# Reading a minibinder interface on an HNH endonuclease signature motif containing protein, edit by edit

The target is the HNH endonuclease signature motif containing protein from Nocardioides; the sequence may be one domain of it.

Target sequence: MTQIVIYAHLSADAITGLAGPTGDATGEALCARVEQAGQRLLSVEQVRAWCGRPDARVMIKPVIDLRERLETKGYTPTAAMRDYGIVRDGTCVFPWCGRNARLGDLDHIVPYDHDHPDRGGPTSTDNLAALCRRHHRLKTKGRWRYRMTEPGVFDWTSPLGWTYRRDHTGSRFTGRAGPEPGHVLRDDRCSDPDLHPPDE

Starting binder, a 75-residue minibinder: MVEELKKLLLKYLGLEFDEDGNVKKKTGKKITEKSFEKVMKAFNEDDDDDDEELVEADKIMDKVMDFFFKNQKLQ

Structure prediction before any mutation:
Amino acid sequence: MTQIVIYAHLSADAITGLAGPTGDATGEALCARVEQAGQRLLSVEQVRAWCGRPDARVMIKPVIDLRERLETKGYTPTAAMRDYGIVRDGTCVFPWCGRNARLGDLDHIVPYDHDHPDRGGPTSTDNLAALCRRHHRLKTKGRWRYRMTEPGVFDWTSPLGWTYRRDHTGSRFTGRAGPEPGHVLRDDRCSDPDLHPPDE
Amino acid sequence: MVEELKKLLLKYLGLEFDEDGNVKKKTGKKITEKSFEKVMKAFNEDDDDDDEELVEADKIMDKVMDFFFKNQKLQ
Repeated sequence: MTQIVIYAHLSADAITGLAGPTGDATGEALCARVEQAGQRLLSVEQVRAWCGRPDARVMIKPVIDLRERLETKGYTPTAAMRDYGIVRDGTCVFPWCGRNARLGDLDHIVPYDHDHPDRGGPTSTDNLAALCRRHHRLKTKGRWRYRMTEPGVFDWTSPLGWTYRRDHTGSRFTGRAGPEPGHVLRDDRCSDPDLHPPDE
Repeated sequence: MVEELKKLLLKYLGLEFDEDGNVKKKTGKKITEKSFEKVMKAFNEDDDDDDEELVEADKIMDKVMDFFFKNQKLQ
């Protein structure tokens, strides 16, 4: 039997809305992020319709609290940490990468030290980030550096010192080292603030 | 891979490289966040490169960023 698996990421408020007849959160409509739809947001109503099909089997994984720090001894992240990273990061966290985090690796931001683990970076959710194989190699071989400044917010530094930020809204160039103003790639202040160049 | 990157840089950013490897502006296309994003997304999709080609392409991208910011600061 062929199975189609859909990974939908919902907030606790969205789960409450699925359980109740009128459980909408205040403000915006409740949404689910769907991995198989390119990380697009679908409404809770669409997810509820899927769950209501007689041929559907629904699995609900434990609630992941991204405020919580998980840590383990040793090099290898636990399954819970992998789930945590997939939910937090969504995609490879290299700037402008769109590869699904589920298909990549969890990289130690501060490298693990196999000879002296106490000198290296911990195997913990604040020191692990999703990278696809290509960008994991580039970070290692190309001497790119990065850090996580807030859960899911990453600052990258190229070998020449140019900086980028990647967060849940996307990627942007930020200039040179430190908490520089974003929007360097926007030219509304530098050359022509009233026009956007056409796309190709 | 490197040649594909150079094609993308010319197509979306109007940039090319001289014989010494220095970046120069070939067209009057403006470099915007959206045009740069297109280059990066297309470049990031290739899985079949070796480490030497990957590092070389990365050096090219750093040269582009260096050119971009030096010219942006002068404005």

Structures and binding outcomes here all come out of a computer model; none of them has been measured.

## The acidic loop and the helix ends beside it

Trial 1 is D46M, in the binder's loop between helices 2 and 3. It is the D46M variant whose binding is assessed here, and that binding is predicted to be far stronger than that of the starting design. D46M becomes the running best. The contacts don't obviously explain it: residue 46 bonds to the target's Arg134 through its backbone, before and after, and neither side chain has a contact of its own. Nearby, the binder's Asp48 gains a salt bridge with target Arg137, while Phe43, Glu45 and Asp49 each lose a contact. One possible reason is that swapping an acid for a neutral side chain eases repulsion within a very acidic loop.

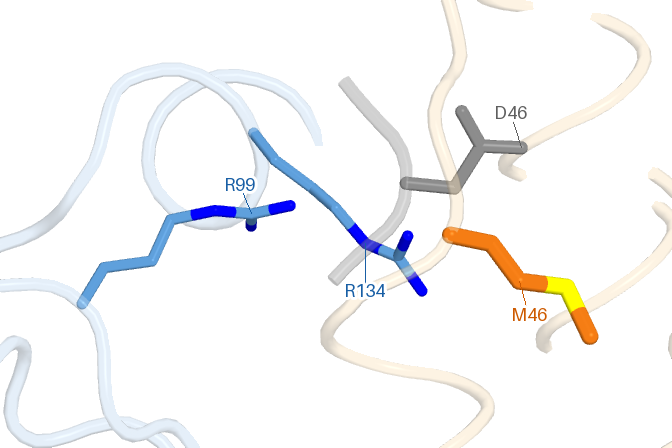
Close-up of D46M, with the old side chain in gray, the new one in orange and the target's Arg99 and Arg134 in blue. Each close-up shows one of several predicted models, with close polar atoms joined by dashes; some don't hold up in repeat predictions, and the text doesn't count them.

Trial 2 is D62Y, in helix 3. The D62Y variant shows much poorer predicted binding, so the running best stays as it is. Asp62 uses its side chain to hydrogen-bond target Ser158 and the backbone of target Leu160, and it also rests against Leu160. Tyr62 has none of that and sits against Pro159 instead. The binder's Asp58 also loses its packing on Trp144. The likely reason is that a bulky aromatic ring can't stand in for a small, charged hydrogen-bonding group here.

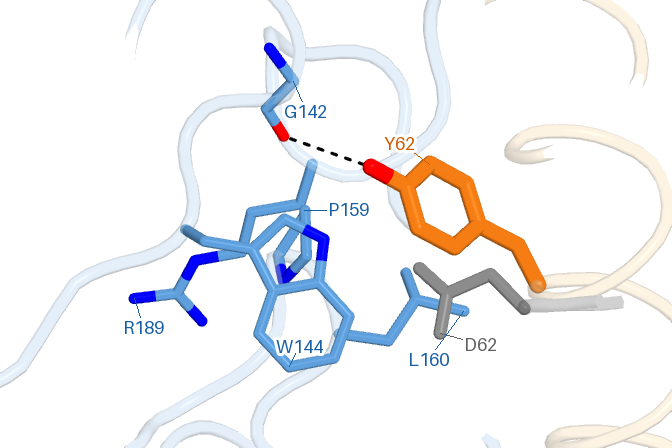
Close-up of D62Y, with the old binder laid onto the new pose and the target's Gly142, Trp144, Pro159, Leu160 and Arg189 drawn.

Trial 3 combines F43M and N44Q, at the end of helix 2. Computed F43M plus N44Q vs. the running best: negative for binding, so the pair is dropped. Residue 43 keeps its backbone hydrogen bond to target Arg134. Residue 44 changes more. The side chain of Asn44 bonds to the backbone of Pro95 and Trp96 and to His135, whereas Gln44 keeps only the His135 bond, though it gains packing on Phe94 and Trp96. Its backbone bond also moves from Arg99 to Arg134. The lost side-chain bonds may be the cost, but with two edits at once neither can be blamed on its own.

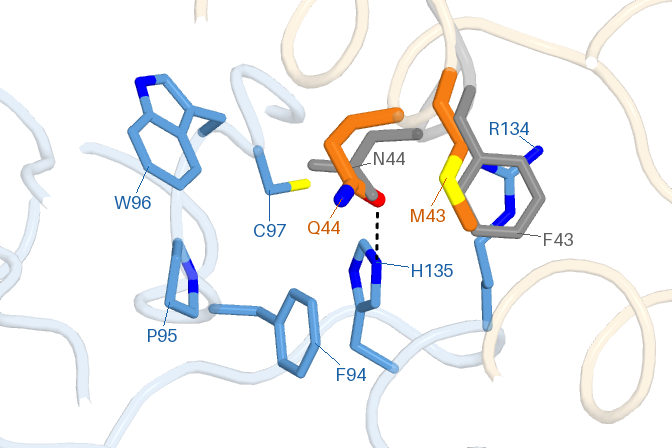
Close-up of N44Q and F43M, with the target's Phe94, Pro95, Trp96, Cys97, Arg134 and His135 drawn.

## The aromatic face of helix 2 and the start of helix 3

Trial 4 combines F36I and M40F, both in helix 2. Toward the target, this variant is predicted to be the stronger binder, and it becomes the running best. Phe36 has only slight contact with target Trp96, while Ile36 reaches Phe173. Met40 sits on Trp96 alone; Phe40 covers Trp96, Tyr164 and Phe173. An aromatic side chain among aromatic target residues is a sensible explanation, though the two edits aren't separated.

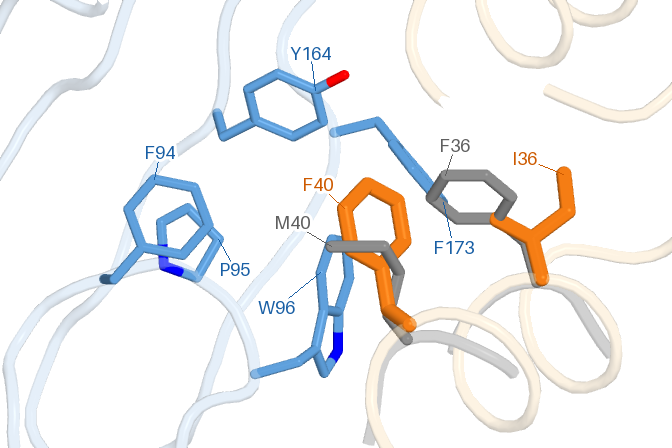
Close-up of M40F and F36I, with the target's Phe94, Pro95, Trp96, Tyr164 and Phe173 drawn.

Trial 5 combines L54V and K63I, both in helix 3. Here's the takeaway for the pair: predicted binding deteriorates, and the running best is kept. Leu54 packs on target Arg134, Arg137 and Leu138; the shorter Val54 no longer reaches Arg137. Residue 63 has only marginal contact with Leu160 either way. The whole pose moves, and new contacts appear at the binder's Met46, Asp48 and Asp51, yet they don't rescue the result. Lost side-chain bulk at 54 is a plausible cause, not an isolated one.

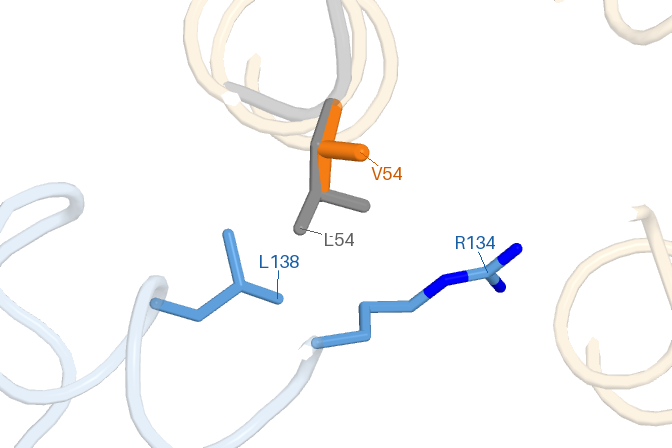
Close-up of L54V, with the old binder laid onto the new pose and the target's Arg134 and Leu138 drawn.

Trial 6 combines N44H, at the end of helix 2, and F68L, in helix 3. Variant N44H plus F68L -> predicted affinity parity, so the running best is unchanged. His44 keeps side-chain bonds to the Pro95 backbone and to His135, loses the one to the Trp96 backbone, and adds packing on Phe94, Trp96 and Cys97. Residue 68 has no lasting contact with the target in either form. Meanwhile the binder's Glu33, Ile36 and Phe40 all come away from Phe173. The gains and losses may simply offset each other, since His is polar enough to keep part of Asn's bonding.

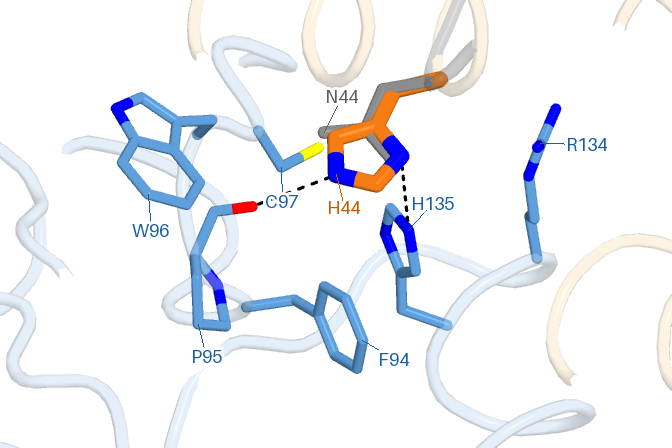
Close-up of N44H, with the target's Phe94, Pro95, Trp96, Cys97, Arg134 and His135 drawn.

## Along helix 3

Trial 7 is D66E, toward the far end of helix 3. It is the D66E variant whose binding is assessed here, and that binding is predicted to be about on par with that of the running best, which stays. Asp66 packs on target Leu160 and Trp162, hydrogen-bonds Trp162 and forms a salt bridge with Arg176. Glu66 keeps only the packing on Trp162. Elsewhere, the binder's Asp48 picks up a salt bridge with Arg134. The flat result suggests that the polar contacts at 66 count for little.

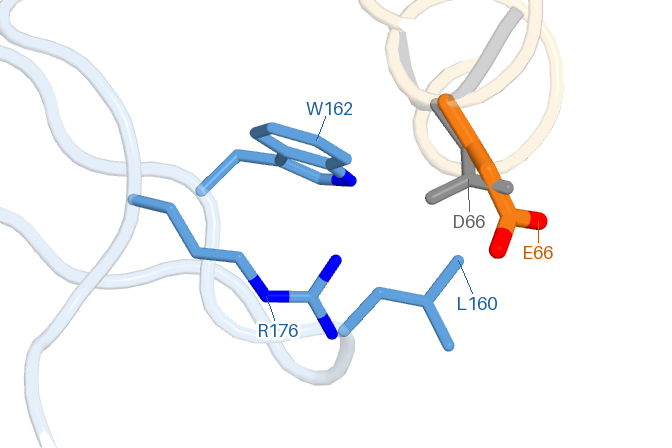
Close-up of D66E, with the target's Leu160, Trp162 and Arg176 drawn.

Trial 8 is L54Q, near the start of helix 3. The L54Q variant shows essentially unchanged predicted binding, and the running best stays. Gln54 loses Leu54's packing on target Leu138 and only grazes Arg134 and Arg137. In exchange, the binder's Phe43 packs on Arg134, Asn44 packs on Cys97, and Glu45 makes a backbone bond to Arg99. Those neighbors may compensate. Gln is also closer to Leu in length than Val is.

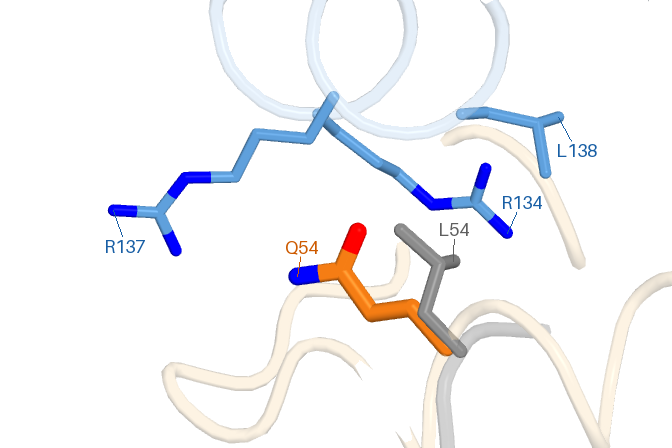
Close-up of L54Q, with the target's Arg134, Arg137 and Leu138 drawn.

Trial 9 is D58P, in the middle of helix 3. Computed D58P vs. the running best: strongly negative for binding, so it isn't carried forward. Pro58 still packs on target Leu138 and Trp144, but Asp58's hydrogen bond to Trp144 is gone. The binder's Leu54 loses its packing on Arg134, and Val55 loses Gly142. Proline is a poor fit inside a helix, so the edit probably disturbs the helix as well as removing the bond.

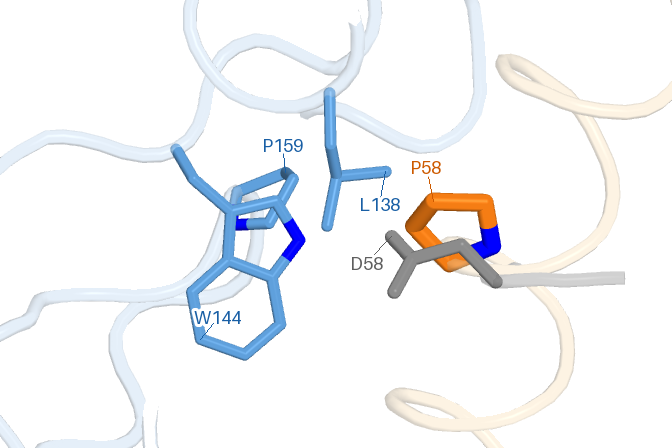
Close-up of D58P, with the target's Leu138, Trp144 and Pro159 drawn.

## Two helices against the target's tryptophans

Trial 10 combines K41R, in helix 2, and F69Y, in helix 3. Toward the target, this variant is predicted to be the stronger binder, and it becomes the running best. The direct contacts don't explain why. Residue 41 packs on target Trp96 before and after, and Tyr69 keeps Trp162 but loses Phe173. The binder's Asp48 does gain packing and a salt bridge with Arg134, but the same salt bridge turns up in trials 5 and 7 without any predicted gain.

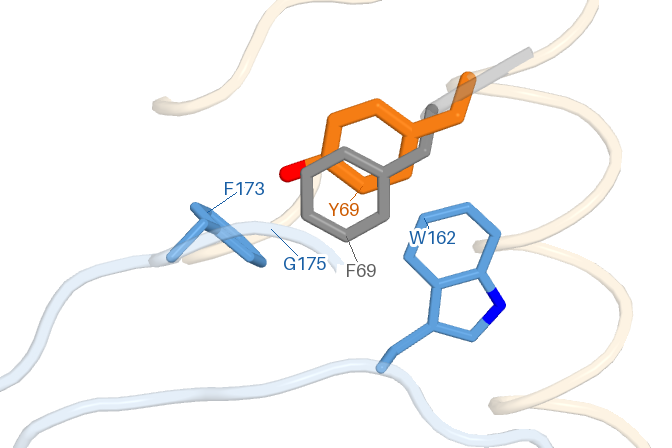
Close-up of F69Y, with the target's Trp162, Phe173 and Gly175 drawn.

Trial 11 combines E33Q, in helix 2, and D66Q, in helix 3. Here's the takeaway for the pair: predicted binding holds roughly steady, and the running best remains. Residue 33 packs on target Phe173 in both forms. Gln66 keeps the packing on Trp162 but loses Asp66's hydrogen bond to it. Neither charge seems to matter much, at least when both are removed together.

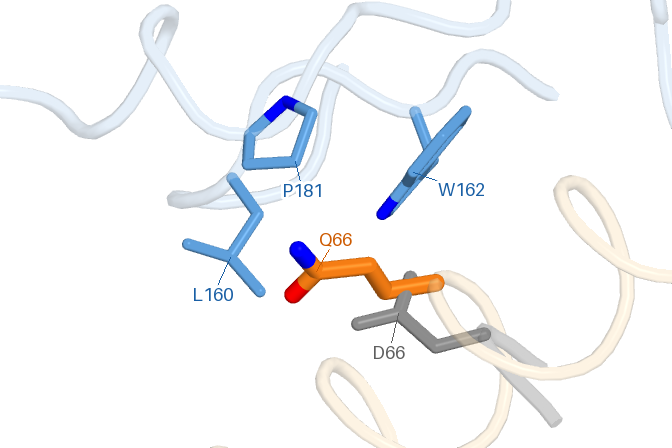
Close-up of D66Q, with the target's Leu160, Trp162 and Pro181 drawn.

Trial 12 combines R41E and N44R, both in helix 2. Variant R41E plus N44R -> large predicted affinity loss, and the running best stands. Glu41 still packs on target Trp96. Arg44 is the bigger change: all of Asn44's side-chain hydrogen bonds vanish, leaving packing on Cys97 and a backbone bond to Arg134. A long, positive side chain is likely a poor match next to Arg99 and Arg134, though the charge reversal at 41 may contribute.

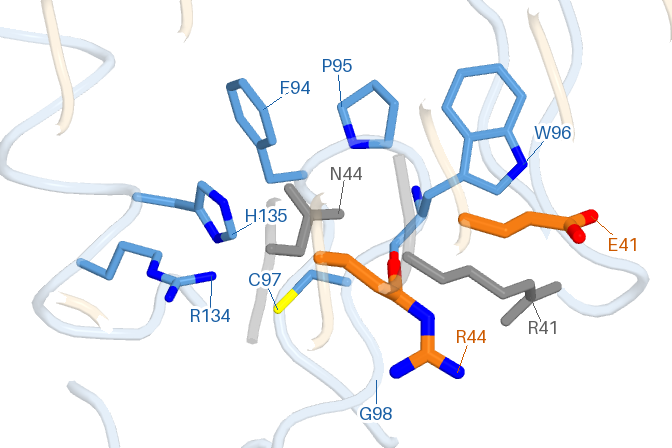
Close-up of N44R and R41E, with the target's Phe94, Pro95, Trp96, Cys97, Gly98, Arg134 and His135 drawn.

## Leu54, Asn44 and the acids of helix 3

Trial 13 is L54F, near the start of helix 3. It is the L54F variant whose binding is assessed here, and that binding is predicted to be weaker than that of the running best, which is kept. Phe54 holds on to target Arg134 and Leu138 and adds His135. However, the binder's Asp48 loses its packing and salt bridge with Arg134, and Asp51 no longer packs on Lys141. The larger ring may crowd out its neighbors.

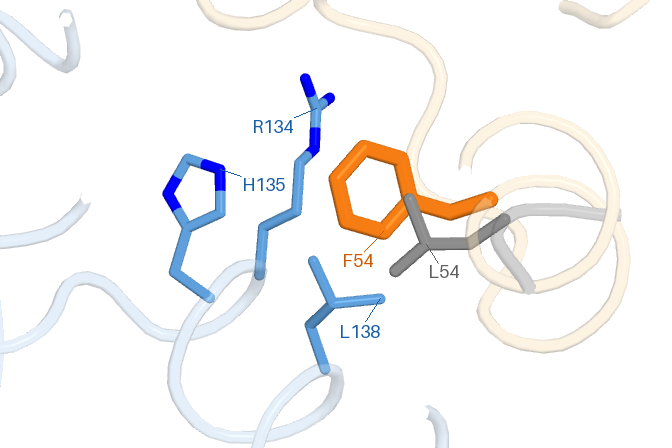
Close-up of L54F, with the target's Arg134, His135 and Leu138 drawn.

Trial 14 is N44T, at the end of helix 2. The N44T variant shows poorer predicted binding, and the running best stays. This trial tests position 44 alone. Thr44 keeps the backbone bond to target Arg99 and the packing on His135, but makes none of Asn44's side-chain bonds to His135 or to the backbone of Pro95 and Trp96. The binder's Asp48 also loses its salt bridge with Arg134. Thr is polar but shorter, so it probably can't reach the same partners.

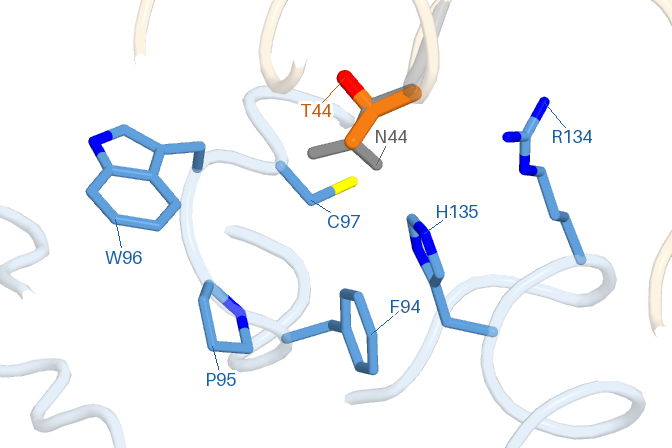
Close-up of N44T, with the target's Phe94, Pro95, Trp96, Cys97, Arg134 and His135 drawn.

Trial 15 combines D51Y and D62S, both in helix 3. Computed D51Y plus D62S vs. the running best: strongly negative for binding, so the pair is dropped. Asp51 forms salt bridges with target Arg137 and Lys141; Tyr51 only packs on them. Ser62 still touches Leu160 but loses Asp62's hydrogen bonds to Ser158 and the Leu160 backbone. Removing two acids that face basic or polar partners is the likely cause, with the shares unknown.

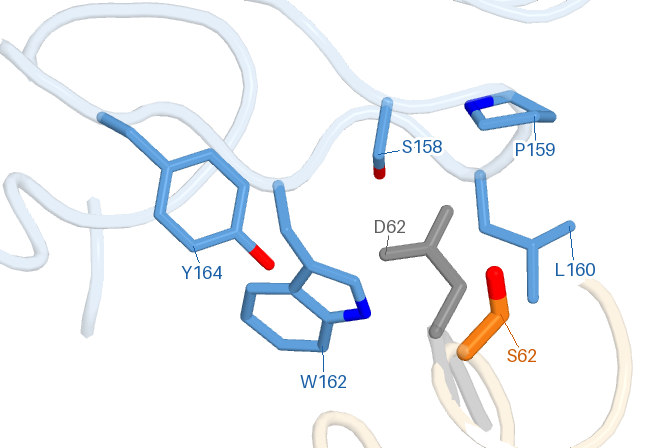
Close-up of D62S, with the target's Ser158, Pro159, Leu160, Trp162 and Tyr164 drawn.

Trial 16 combines E33D and N44L, both in helix 2. Toward the target, this variant is predicted to be much the weaker binder, and the running best is kept. Asp33 loses Glu33's packing on target Phe173. Leu44 packs on Trp96 and makes backbone bonds to Arg99 and Arg134, but its greasy side chain can't hydrogen-bond as Asn44's does. That loss is the likelier culprit, although the pair doesn't prove it.

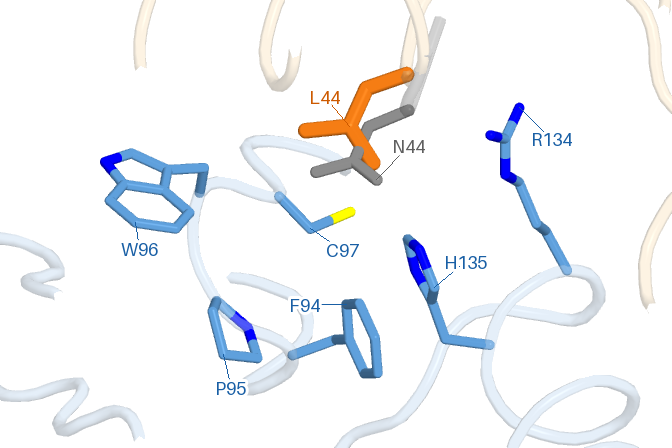
Close-up of N44L, with the target's Phe94, Pro95, Trp96, Cys97, Arg134 and His135 drawn.

Trial 17 is D66Y, in helix 3. Here's the takeaway for D66Y: predicted binding holds about steady, and the running best doesn't change. Tyr66 gives up the hydrogen bond to target Trp162 but still packs on it, and adds Cys190. The pose shifts too: the binder's Phe68 and Tyr69 now pack on Phe173, while Glu33, Ile36 and Phe40 leave it. One set of contacts on Phe173 seems to replace another.

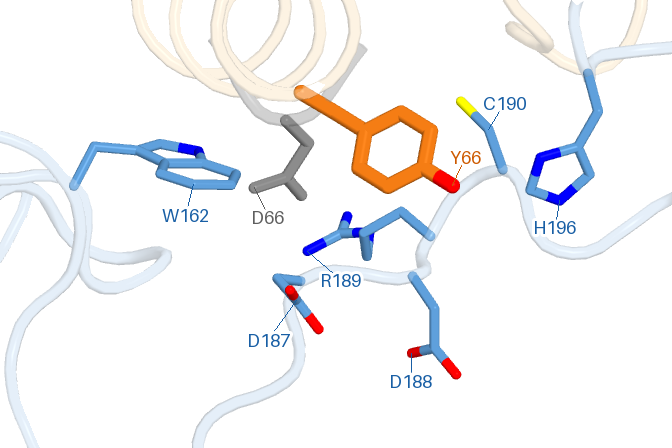
Close-up of D66Y, with the old binder laid onto the new pose and the target's Trp162, Asp187, Asp188, Arg189, Cys190 and His196 drawn.

## The complex as a whole

The overall best is the design from trial 10, which carries D46M, F36I, M40F, K41R and F69Y. It is predicted to bind far better than the starting design.

Final binder sequence: MVEELKKLLLKYLGLEFDEDGNVKKKTGKKITEKSIEKVFRAFNEMDDDDDEELVEADKIMDKVMDFFYKNQKLQ

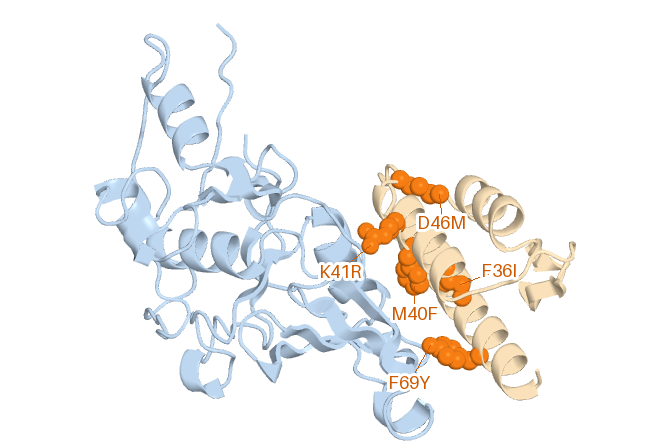
The whole final complex, with the target in pale blue, the binder in pale orange and the side chains that differ from the start as orange spheres.

## What this target wants from a binder

The predictions favor a small polar side chain at binder position 44, where Asn bonds to target His135 and to the backbone of Pro95 and Trp96. Thr alone does worse there, and Gln, Arg and Leu do worse in pairs. His is tolerated, at least alongside F68L.

On helix 3, they favor keeping Asp62 for Ser158 and the Leu160 backbone; Tyr there is heavily penalized, and Ser is part of a pair that fails badly. Asp51, facing Arg137 and Lys141, looks worth keeping too, though it is tested only in that same pair. Position 58 should not be proline.

Position 54 suits a side chain about the size of Leu. Phe is worse, Val is worse in a pair, and Gln is roughly equal. Helix 2 seems to want hydrophobic bulk at 36 and 40 against Trp96, Tyr164 and Phe173, though the evidence is one paired trial. Position 66 is forgiving: Glu and Tyr change little, and neither does Gln paired with E33Q.

Met46 brings a large predicted gain that its contacts don't explain, and the gain from K41R with F69Y is just as unclear. Both are worth keeping, but neither offers a firm rule.